# Rebuilding a Nanobody Interface on a Bacterial Nucleotidyltransferase Domain

An aspartate sits in a loop at the edge of this site, just ahead of a strand lined with greasy side chains. It offers a negative charge beside a mostly hydrophobic surface, so a binder has to deal with both. Across the site, two helices add more hydrophobic residues, along with several positive charges.

The target is a nucleotidyltransferase domain-containing protein from bacteria. The binder is a nanobody, a single antibody domain that reaches its target mainly through three loops, CDR1, CDR2 and CDR3. Nothing here was measured in a laboratory: the structures and the outcomes alike are computed by a structure prediction model.

Target sequence: MNIDELKKRLQPVFKKHNIEKVILFGSFARGEASRRSDIDLILVQNTKLRFLDRYDDVLPSFSRALPEWDVDLLIYTPAELKKISNRHFIRQALKEGKVLYESQ

Starting binder: QVKLQESGGGLVQPGGSLRLSCASSVPDFSRSYMGWYRQAPGKQRELVAGIYFYGLTNYADSVKGRFTISRDDAKNTVFLQMNSLTTEDTAVYYCNAVEIRRSRKYDYWGQGTQVTVSS

This is the structural model for those sequences.
């Protein structure tokens, strides 16, 4: 799985769930992924759903789009991400991650 | 085995305060959602407060401004500071942990601690 193939498979999921930005991080972003690596994503979603309910919303679509891969998702609204953008992990993910998708 | 152990419950007068603690063995505590739920006799379990990755929090309307959830990642512990207690707060309080990994959501629950607000 390369990054371009990942983008192509996930594009319908991002559009369906009002995802405005996706950041790939972890081993895939560092080029250190193996066949058993999880795909680590930060999703910026425009939603009124409570934090945990967002996962019930999006996880089935990810399982359908990537049946052979496990994904680890961190789903934030734009306002939430702004509140935590200065936290060390989030800063590193935003700095060193790869933007997989961004609506404009 | 994920284990959650609540402590700090007890009897308190209206207007008083209590601090609940939950020690957790969730493997990746700093990336987990932690929460407090409560259940009064004959009622459904309800969310009280949640805290997730990097300290974002949410509260039930009935406790907003009176209760504060916090976490200590070094001690794998989540806390609930309860101030200005009323008899309506009497319930068993449960610690909850949620892991979201490998395209799945995993829930874990503690045994609960009784909080009784009585004059």
């Amino acid at each position: 799985m390369n990054i371009d193939e990942l983008k192509k498979r996930l594009q319908p999921v991002f559009k369906k769930h009002n995802i405005e930005k996706v950041i790939l991080f972890g081993s895939f972003a560092r080029g250190e992924a193996s066949r058993r690596s999880d795909i680590d994503l930060i999703l910026v979603q425009n939603t009124k759903l409570r934090f945990l309910d967002r996962y019930d919303d999006v996880l089935p679509s990810f399982s359908r789009a990537l049946p052979e891969w496990d994904v680890d998702l961190l789903i934030y609204t734009p306002a939430e991400l702004k509140k935590i953008s200065n936290r060390h992990f989030i800063r590193q993910a935003l700095k060193e991650g790869k933007v997989l998708y961004e609506s404009q | 085995q994920v284990k959650l152990q609540e402590s700090g419950g007890g009897l308190v007068q209206p207007g008083g305060s209590l601090r609940l603690s939950c020690a957790s063995s969730v493997p990746d505590f700093s990336r987990s959602y932690m929460g407090w739920y409560r259940q009064a006799p004959g009622k459904q379990r309800e969310l009280v407060a949640g805290i997730y990755f990097y300290g974002l929090t949410n509260y039930a309307d009935s406790v907003k401004g009176r209760f504060t959830i916090s976490r200590d990642d070094a001690k794998n512990t989540v806390f609930l500071q309860m101030n200005s207690l009323t008899t309506e707060d009497t319930a068993v309080y449960y610690c909850n942990a949620v892991e979201i990994r490998r395209s799945r959501k995993y829930d874990y629950w503690g045994q609960g601690t009784q909080v009784t607000v009585s004059s």

Residues are numbered sequentially along each chain, not by an antibody scheme. The aspartate above is the target's Asp70. In the starting model, the binder's Arg102, in CDR3, forms a salt bridge with it. CDR2 lies over the target's Phe51, Leu74, Ile84 and Arg87, while Tyr33 in CDR1 rests against Phe51 and Leu52.

Each step below makes its mutations on the parent, meaning the best design so far.

## Step 1: Tyrosine in place of Phe53, leucine in place of Val98

With these two mutations, the binder likely ranks below the parent. In the parent, Phe53 in CDR2 touches the target's Leu74, and Val98 in CDR3 touches its Leu52. The model does not place either new side chain reliably, so the contacts cannot explain the drop. The parent stays as it was.

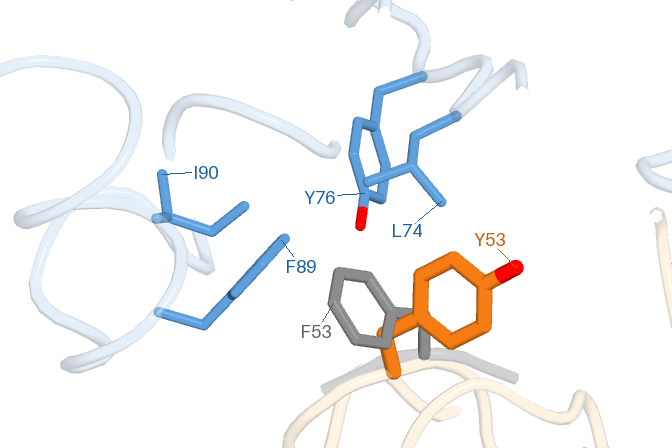
Tyrosine in place of Phe53 near the target's Leu74, Tyr76, Phe89 and Ile90, with the old side chain in gray, the new one in orange and the target's residues in blue. In every panel, a dashed line is a polar contact in that particular model; the text goes by what most predictions agree on, which may be fewer bonds.

## Step 2: Glutamate in place of Asn58, leucine in place of Ser103

Within the binder, this pair of changes is predicted to increase affinity for the target by a large margin. Asn58, in CDR2, has no lasting contact with the target; Glu58 lies against Arg50, and its side chain hydrogen-bonds to the backbone of Phe51. In CDR3, Ser103 hydrogen-bonds to Val71, while Leu103 instead meets Leu59, Phe62, Ser63, Val71 and Leu73. A greasy side chain probably suits this patch better than a small polar one, though the pair doesn't separate the two effects. Both mutations carry forward in the new parent.

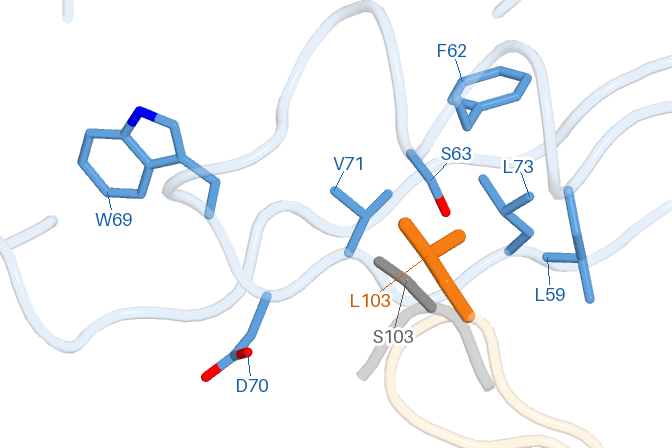
Leucine in place of Ser103, with the target's Leu59, Phe62, Ser63, Trp69, Asp70, Val71 and Leu73.

## Step 3: Glutamine in place of Leu56, tyrosine in place of Leu103

Predicted affinity for the target after this pair of mutations: reduced. Leu56, in CDR2, touches the target's Tyr76, Glu80, Lys83 and Ile84; Gln56 keeps only Glu80. Tyr103 still reaches Phe62, Ser63 and Val71, and adds Trp69 and hydrogen bonds to the backbone of Leu66 and Trp69, but it loses Leu59 and Leu73. One likely reason is that polar glutamine is a poor substitute for leucine among these side chains. The parent is unchanged.

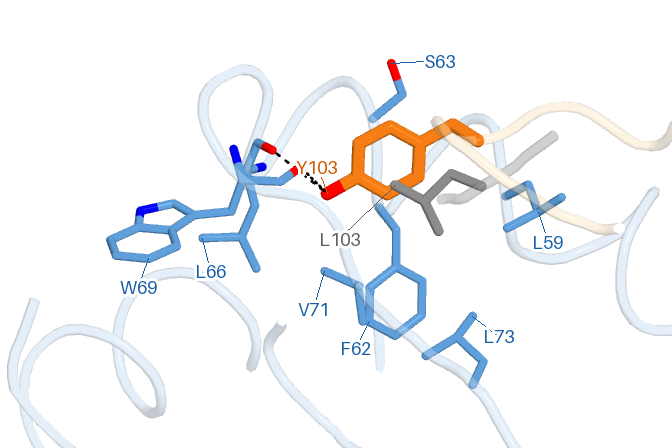
Tyrosine in place of Leu103, with the target's Leu59, Phe62, Ser63, Leu66, Trp69, Val71 and Leu73.

## Step 4: Tyrosine in place of Phe53, asparagine in place of Leu56

With both mutations in CDR2, the binder likely ranks below the parent. Tyr53 keeps Phe53's contact with the target's Leu74 and gains Tyr76. Asn56 holds on to Glu80 but gives up Tyr76, Lys83 and Ile84. The shorter, polar side chain probably covers too little of the surface that leucine covers. The parent stays in place.

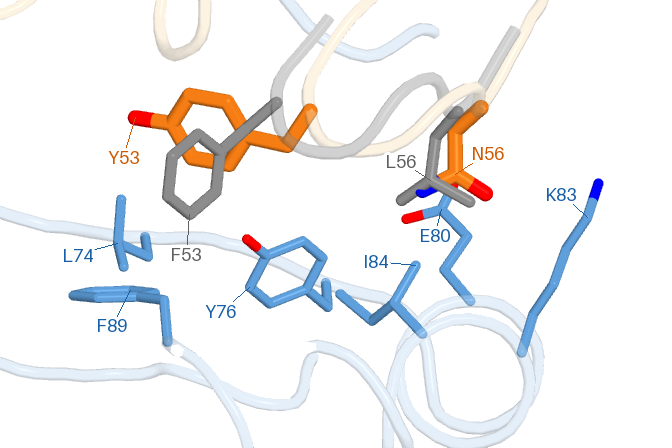
Tyrosine in place of Phe53 and asparagine in place of Leu56, with the target's Leu74, Tyr76, Glu80, Lys83, Ile84 and Phe89.

## Step 5: Asparagine in place of Arg102, asparagine in place of Arg104

Within the binder, these two CDR3 changes are not predicted to alter affinity for the target noticeably. Arg102 forms salt bridges with the target's Asp38 and Asp70. Asn102 loses them, yet still touches Asp70, keeps a backbone hydrogen bond to Asp72 and gains one with the backbone of Val71. Arg104 only grazes Leu59, and Asn104 makes no lasting contact. The retained and new backbone bonds may offset the lost charge. The parent is kept.

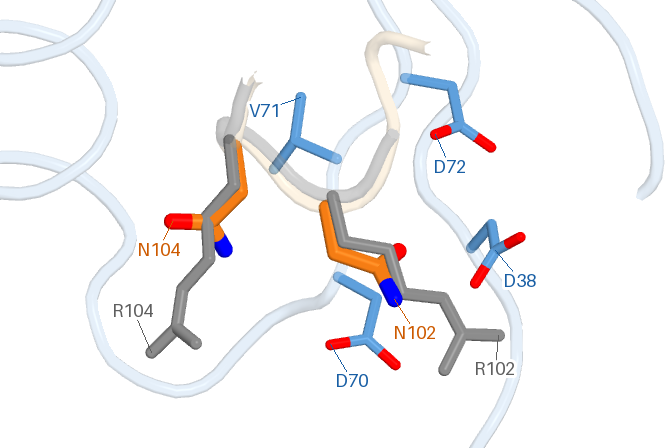
Asparagine in place of Arg102 and of Arg104, with the target's Asp38, Asp70, Val71 and Asp72.

## Step 6: Glutamate in place of Tyr54, glutamate in place of Asp107

Predicted affinity for the target after this pair of mutations: improved. Tyr54, in CDR2, touches the target's Ile84, Arg87, Phe89 and Ile90. Glu54 keeps Ile84 and Arg87, adds a salt bridge with Arg87 and makes a backbone hydrogen bond to it. Residue 107, in CDR3, has no lasting contact before or after. Opposite charges at position 54 and Arg87 probably help. Both mutations carry forward in the new parent.

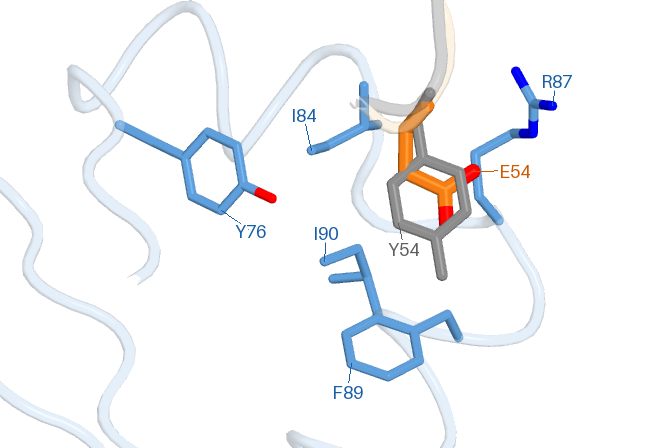
Glutamate in place of Tyr54, with the target's Tyr76, Ile84, Arg87, Phe89 and Ile90.

## Step 7: Aspartate in place of Gly55, methionine in place of Lys105

With these mutations, the binder likely ranks above the parent. Gly55, in CDR2, has no lasting contact, and Asp55 only brushes the target's Arg87. In CDR3, Lys105 gives up its salt bridge with the target's Asp56, and Met105 grazes Leu52, Tyr55, Asp56 and Leu59. Methionine may suit this largely hydrophobic neighborhood, but the contacts are too light to settle the matter. Both mutations carry forward in the new parent.

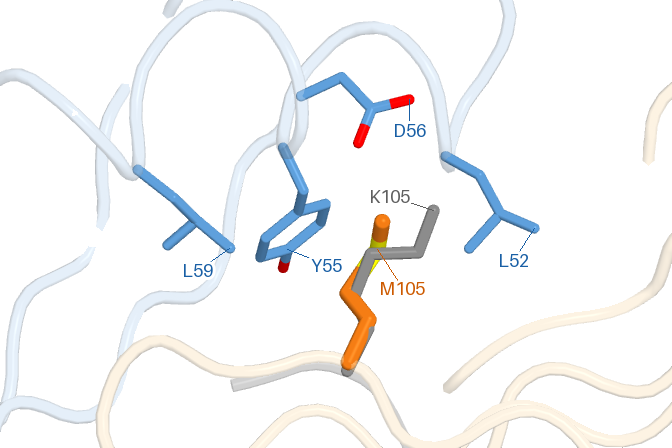
Methionine in place of Lys105, with the target's Leu52, Tyr55, Asp56 and Leu59.

## Step 8: Tyrosine in place of Leu56, tyrosine in place of Arg102

Within the binder, this pair of changes is predicted to decrease affinity for the target by a large margin. Leu56 touches the target's Tyr76, Glu80 and Ile84; Tyr56 meets Glu80 and Lys83 instead. Tyr102 loses the salt bridge with Asp70, though it gains a hydrogen bond to Asp38 and touches Asp72. Nearby, Glu54 loses its backbone hydrogen bond to Arg87. Tyrosine's bulk may disturb the CDR2 fit. The parent remains.

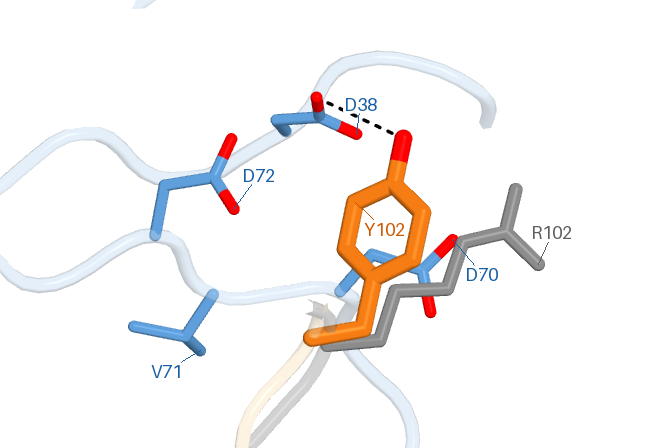
Tyrosine in place of Arg102, with the target's Asp38, Asp70, Val71 and Asp72.

## Step 9: Arginine in place of Glu54, lysine in place of Arg101

Predicted affinity for the target after this pair of mutations: reduced. Glu54 has a salt bridge and a backbone hydrogen bond with the target's Arg87; Arg54 instead puts a second positive charge close to it. In CDR3, Lys101 grazes Asp72 just as Arg101 does. Repulsion between like charges is the likely reason. The parent stands.

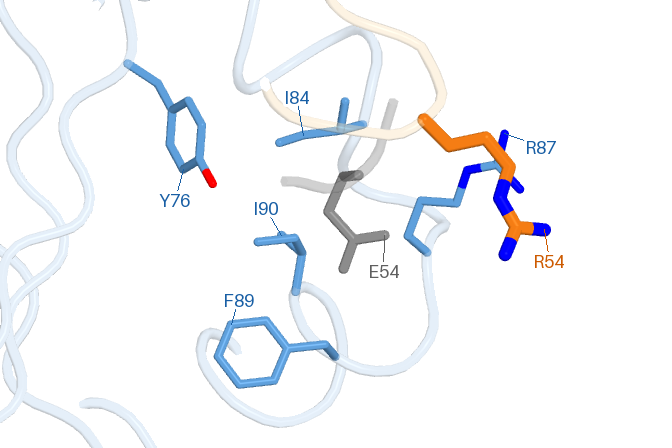
Arginine in place of Glu54, with the target's Tyr76, Ile84, Arg87, Phe89 and Ile90.

## Step 10: Serine in place of Asp55, arginine in place of Leu56

With this CDR2 pair, the binder likely ranks far below the parent. Ser55 has only light contact with the target's Ile84 and Arg87, much as Asp55 has with Arg87. Arg56 loses Tyr76, Glu80 and Ile84, and merely grazes Phe51. A charged side chain probably cannot replace leucine's hydrophobic contact here. The parent does not change.

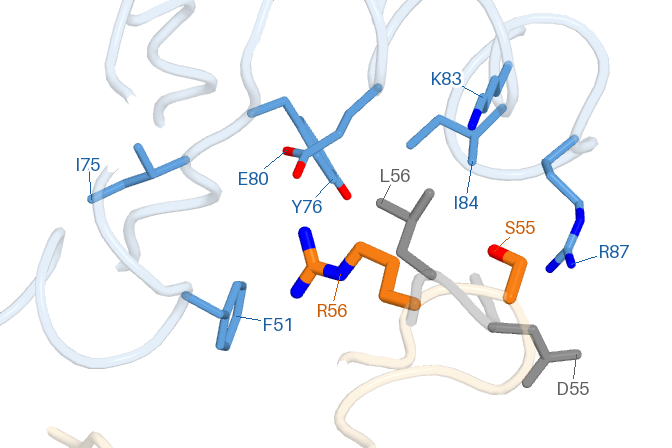
Arginine in place of Leu56 and serine in place of Asp55, with the target's Phe51, Ile75, Tyr76, Glu80, Lys83, Ile84 and Arg87.

## Step 11: Lysine in place of Tyr52, tyrosine in place of Arg102

Within the binder, this pair of changes is predicted to decrease affinity for the target. Tyr52, in CDR2, touches the target's Phe51 and Glu80 and hydrogen-bonds to Glu80. Lys52 keeps Phe51 but loses Glu80, and its positive charge sits close to the target's Arg54. Tyr102 touches Asp38 and Asp70 without a salt bridge. Like charges at position 52 and Arg54 may contribute. The parent holds.

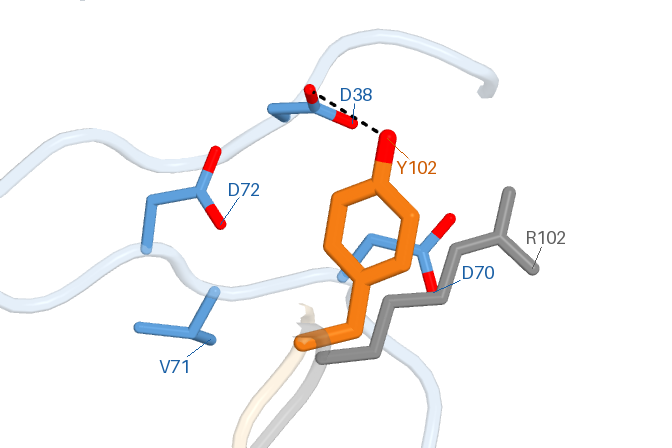
Tyrosine in place of Arg102, with the target's Asp38, Asp70, Val71 and Asp72.

## Step 12: Arginine in place of Glu54, histidine in place of Arg101

Predicted affinity for the target after this pair of mutations: greatly reduced. Arg54 loses every contact Glu54 has with the target's Ile84, Arg87 and Ile90, and His101 loses the light touch on Asp72. Met105 gains Leu52 and Leu59. As an inference, arginine is poorly suited to a place beside the target's own Arg87. The parent is retained.

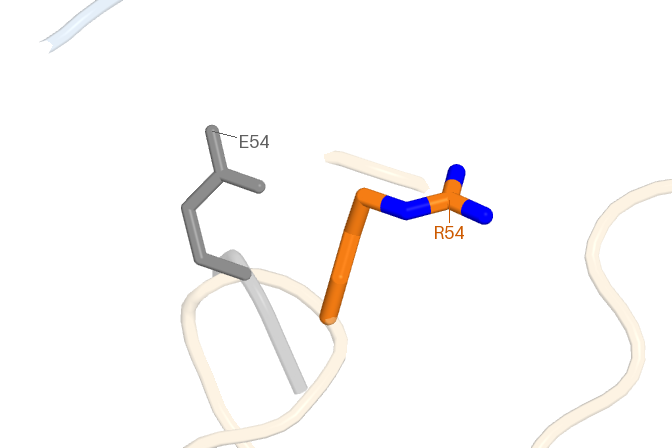
Arginine in place of Glu54, with the old binder laid onto the new pose and no target residue close enough to be drawn.

## Step 13: Tryptophan in place of Glu54, lysine in place of Arg101

With these mutations, the binder likely ranks below the parent. Trp54 touches the target's Arg87, Phe89 and Ile90, but loses Ile84 and both the salt bridge and the backbone hydrogen bond to Arg87. Lys101 still grazes Asp72. The added aromatic surface probably does not make up for the lost polar contacts. The parent stays.

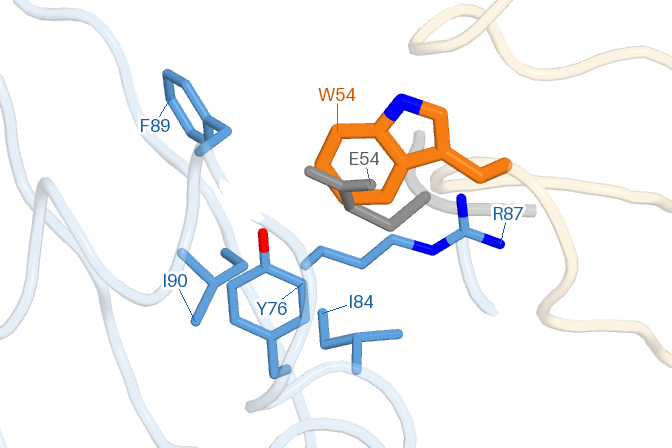
Tryptophan in place of Glu54, with the target's Tyr76, Ile84, Arg87, Phe89 and Ile90.

## Step 14: Alanine in place of Leu103, arginine in place of Met105

Within the binder, these two CDR3 changes are predicted to decrease affinity for the target. Ala103 loses leucine's side-chain contacts with the target and keeps only a backbone hydrogen bond with Val71. Arg105 touches Leu52 and gains a salt bridge with Asp56. Alanine is probably too small to fill leucine's place. The parent is unaltered.

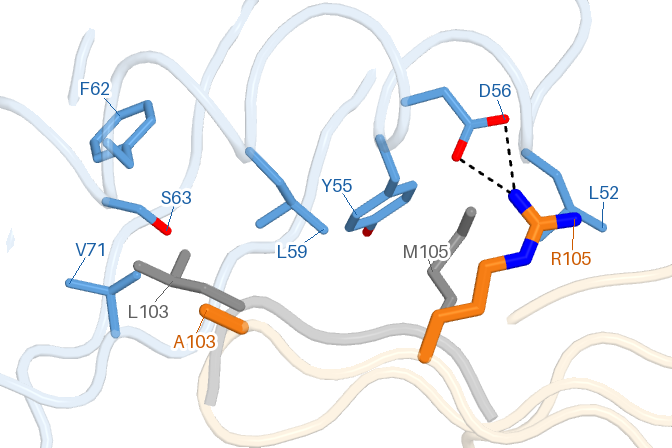
Alanine in place of Leu103 and arginine in place of Met105, with the target's Leu52, Tyr55, Asp56, Leu59, Phe62, Ser63 and Val71.

## Step 15: Arginine in place of Glu58, tyrosine in place of Arg102

Predicted affinity for the target after this pair of mutations: greatly reduced. Glu58 lies against the target's Arg50 and hydrogen-bonds to the backbone of Phe51; Arg58 loses both and sits close to Arg54. Tyr102 still touches Asp70 but has no salt bridge. Like charges around position 58 are a plausible cause. The parent persists.

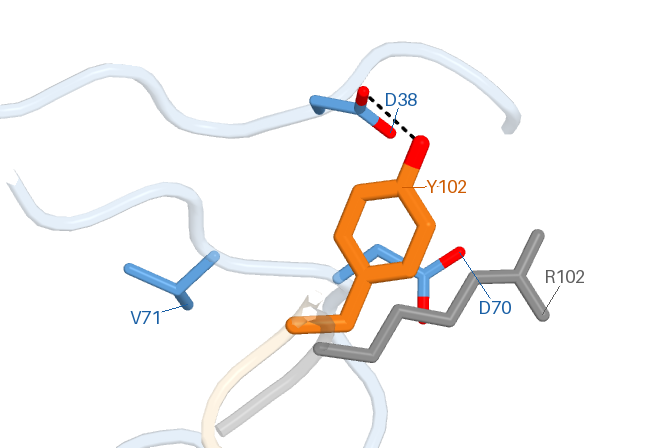
Tyrosine in place of Arg102, with the target's Asp38, Asp70 and Val71.

## Step 16: Phenylalanine in place of Tyr52, glutamine in place of Glu54

With this CDR2 pair, the binder likely ranks alongside the parent. Phe52 loses the contact and hydrogen bond with the target's Glu80, but keeps Phe51 and gains Tyr55. Gln54 loses the salt bridge with Arg87, yet keeps its backbone hydrogen bond and its contacts with Ile84, Arg87 and Ile90. The contacts that survive may be enough to hold the prediction level. The parent is kept.

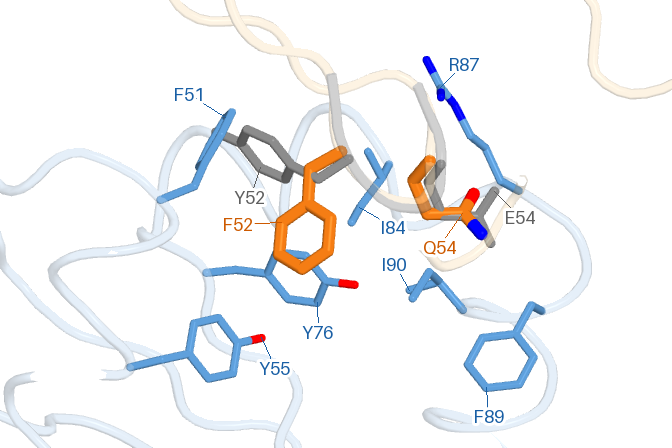
Glutamine in place of Glu54 and phenylalanine in place of Tyr52, with the target's Phe51, Tyr55, Tyr76, Ile84, Arg87, Phe89 and Ile90.

## Step 17: Asparagine in place of Tyr52, aspartate in place of Glu58

Within the binder, this pair of changes is predicted to decrease affinity for the target. Asn52 still touches the target's Phe51 but loses Glu80. Asp58 gains a salt bridge with Arg50 and loses the hydrogen bond to the backbone of Phe51. Asparagine's lack of an aromatic ring may matter beside Phe51. The parent remains in use.

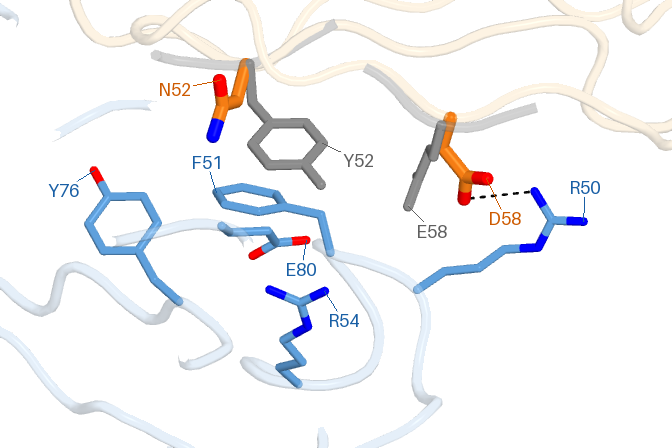
Asparagine in place of Tyr52 and aspartate in place of Glu58, with the target's Arg50, Phe51, Arg54, Tyr76 and Glu80.

## Step 18: Phenylalanine in place of Glu58, serine in place of Leu103

Predicted affinity for the target after this pair of mutations: reduced. Phe58 touches the target's Phe51 but loses Arg50 and the backbone hydrogen bond. Ser103 hydrogen-bonds to Val71 and gives up leucine's contacts with Leu59, Phe62, Ser63 and Leu73. Small, polar serine probably leaves that greasy patch uncovered. The parent stays put.

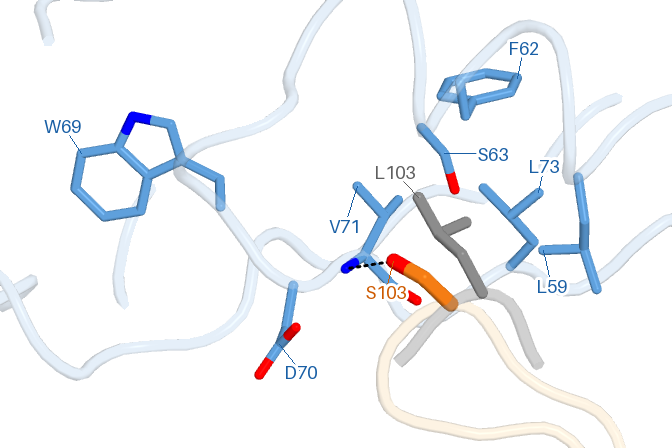
Serine in place of Leu103, with the target's Leu59, Phe62, Ser63, Trp69, Asp70, Val71 and Leu73.

## Step 19: Histidine in place of Tyr33, histidine in place of Tyr52

With both histidines, the binder likely ranks alongside the parent. His33, in CDR1, keeps the contacts with the target's Phe51 and Leu52. His52 keeps Phe51 but loses Glu80 and its hydrogen bond. Histidine is also aromatic, which may be why it is tolerated at both positions. The parent is not replaced.

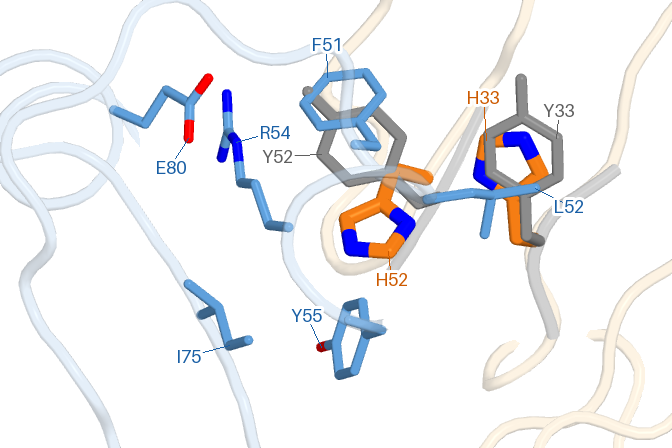
Histidine in place of Tyr52 and of Tyr33, with the target's Phe51, Leu52, Arg54, Tyr55, Ile75 and Glu80.

## The final design

The best design overall is the parent set in Step 7. It carries Glu54, Asp55, Glu58, Leu103, Met105 and Glu107, and is predicted to rank far above the starting binder.

Final binder: QVKLQESGGGLVQPGGSLRLSCASSVPDFSRSYMGWYRQAPGKQRELVAGIYFEDLTEYADSVKGRFTISRDDAKNTVFLQMNSLTTEDTAVYYCNAVEIRRLRMYEYWGQGTQVTVSS

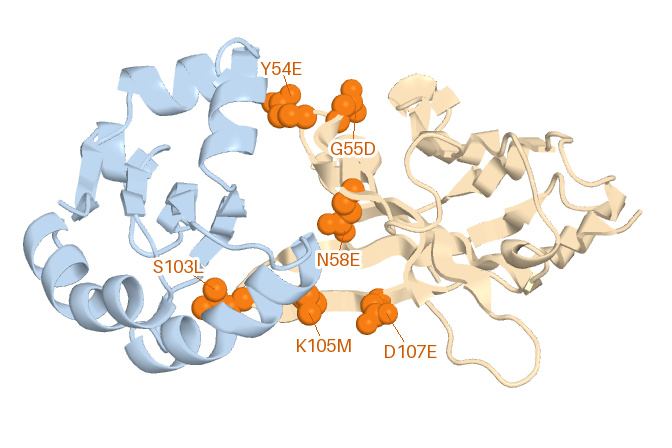
The whole final complex, with the target in pale blue, the binder in pale orange and the side chains that differ from the start as orange spheres.

## What this target wants from a binder

The predictions favor a hydrophobic side chain at position 103, large enough to cover the target's Leu59, Phe62, Val71 and Leu73. Leucine is the best found there; serine, alanine and tyrosine all appear in lower-ranked designs. Leucine also looks best at position 56, against Tyr76 and Ile84, where polar, charged and bulky aromatic replacements all come with a drop.

Near Arg87, position 54 favors glutamate, and glutamine may serve as well, so the salt bridge may not be essential. Arginine and tryptophan are best avoided. Position 58 also favors glutamate, close to Arg50 and the backbone of Phe51; arginine, aspartate and phenylalanine all coincide with losses.

Position 52 seems to need an aromatic ring against Phe51 more than a hydrogen bond to Glu80, since phenylalanine and histidine hold level while lysine and asparagine do not. At position 33, histidine matches tyrosine. Beside Asp70, position 102 accepts arginine or asparagine, but every design with tyrosine there falls.

Most of these mutations came in pairs, so the lessons drawn from repeated trials at one position are firmer than those from a single pair. The gains from Asp55 and Met105 in particular can't be told apart. All of it remains a prediction until binding is measured.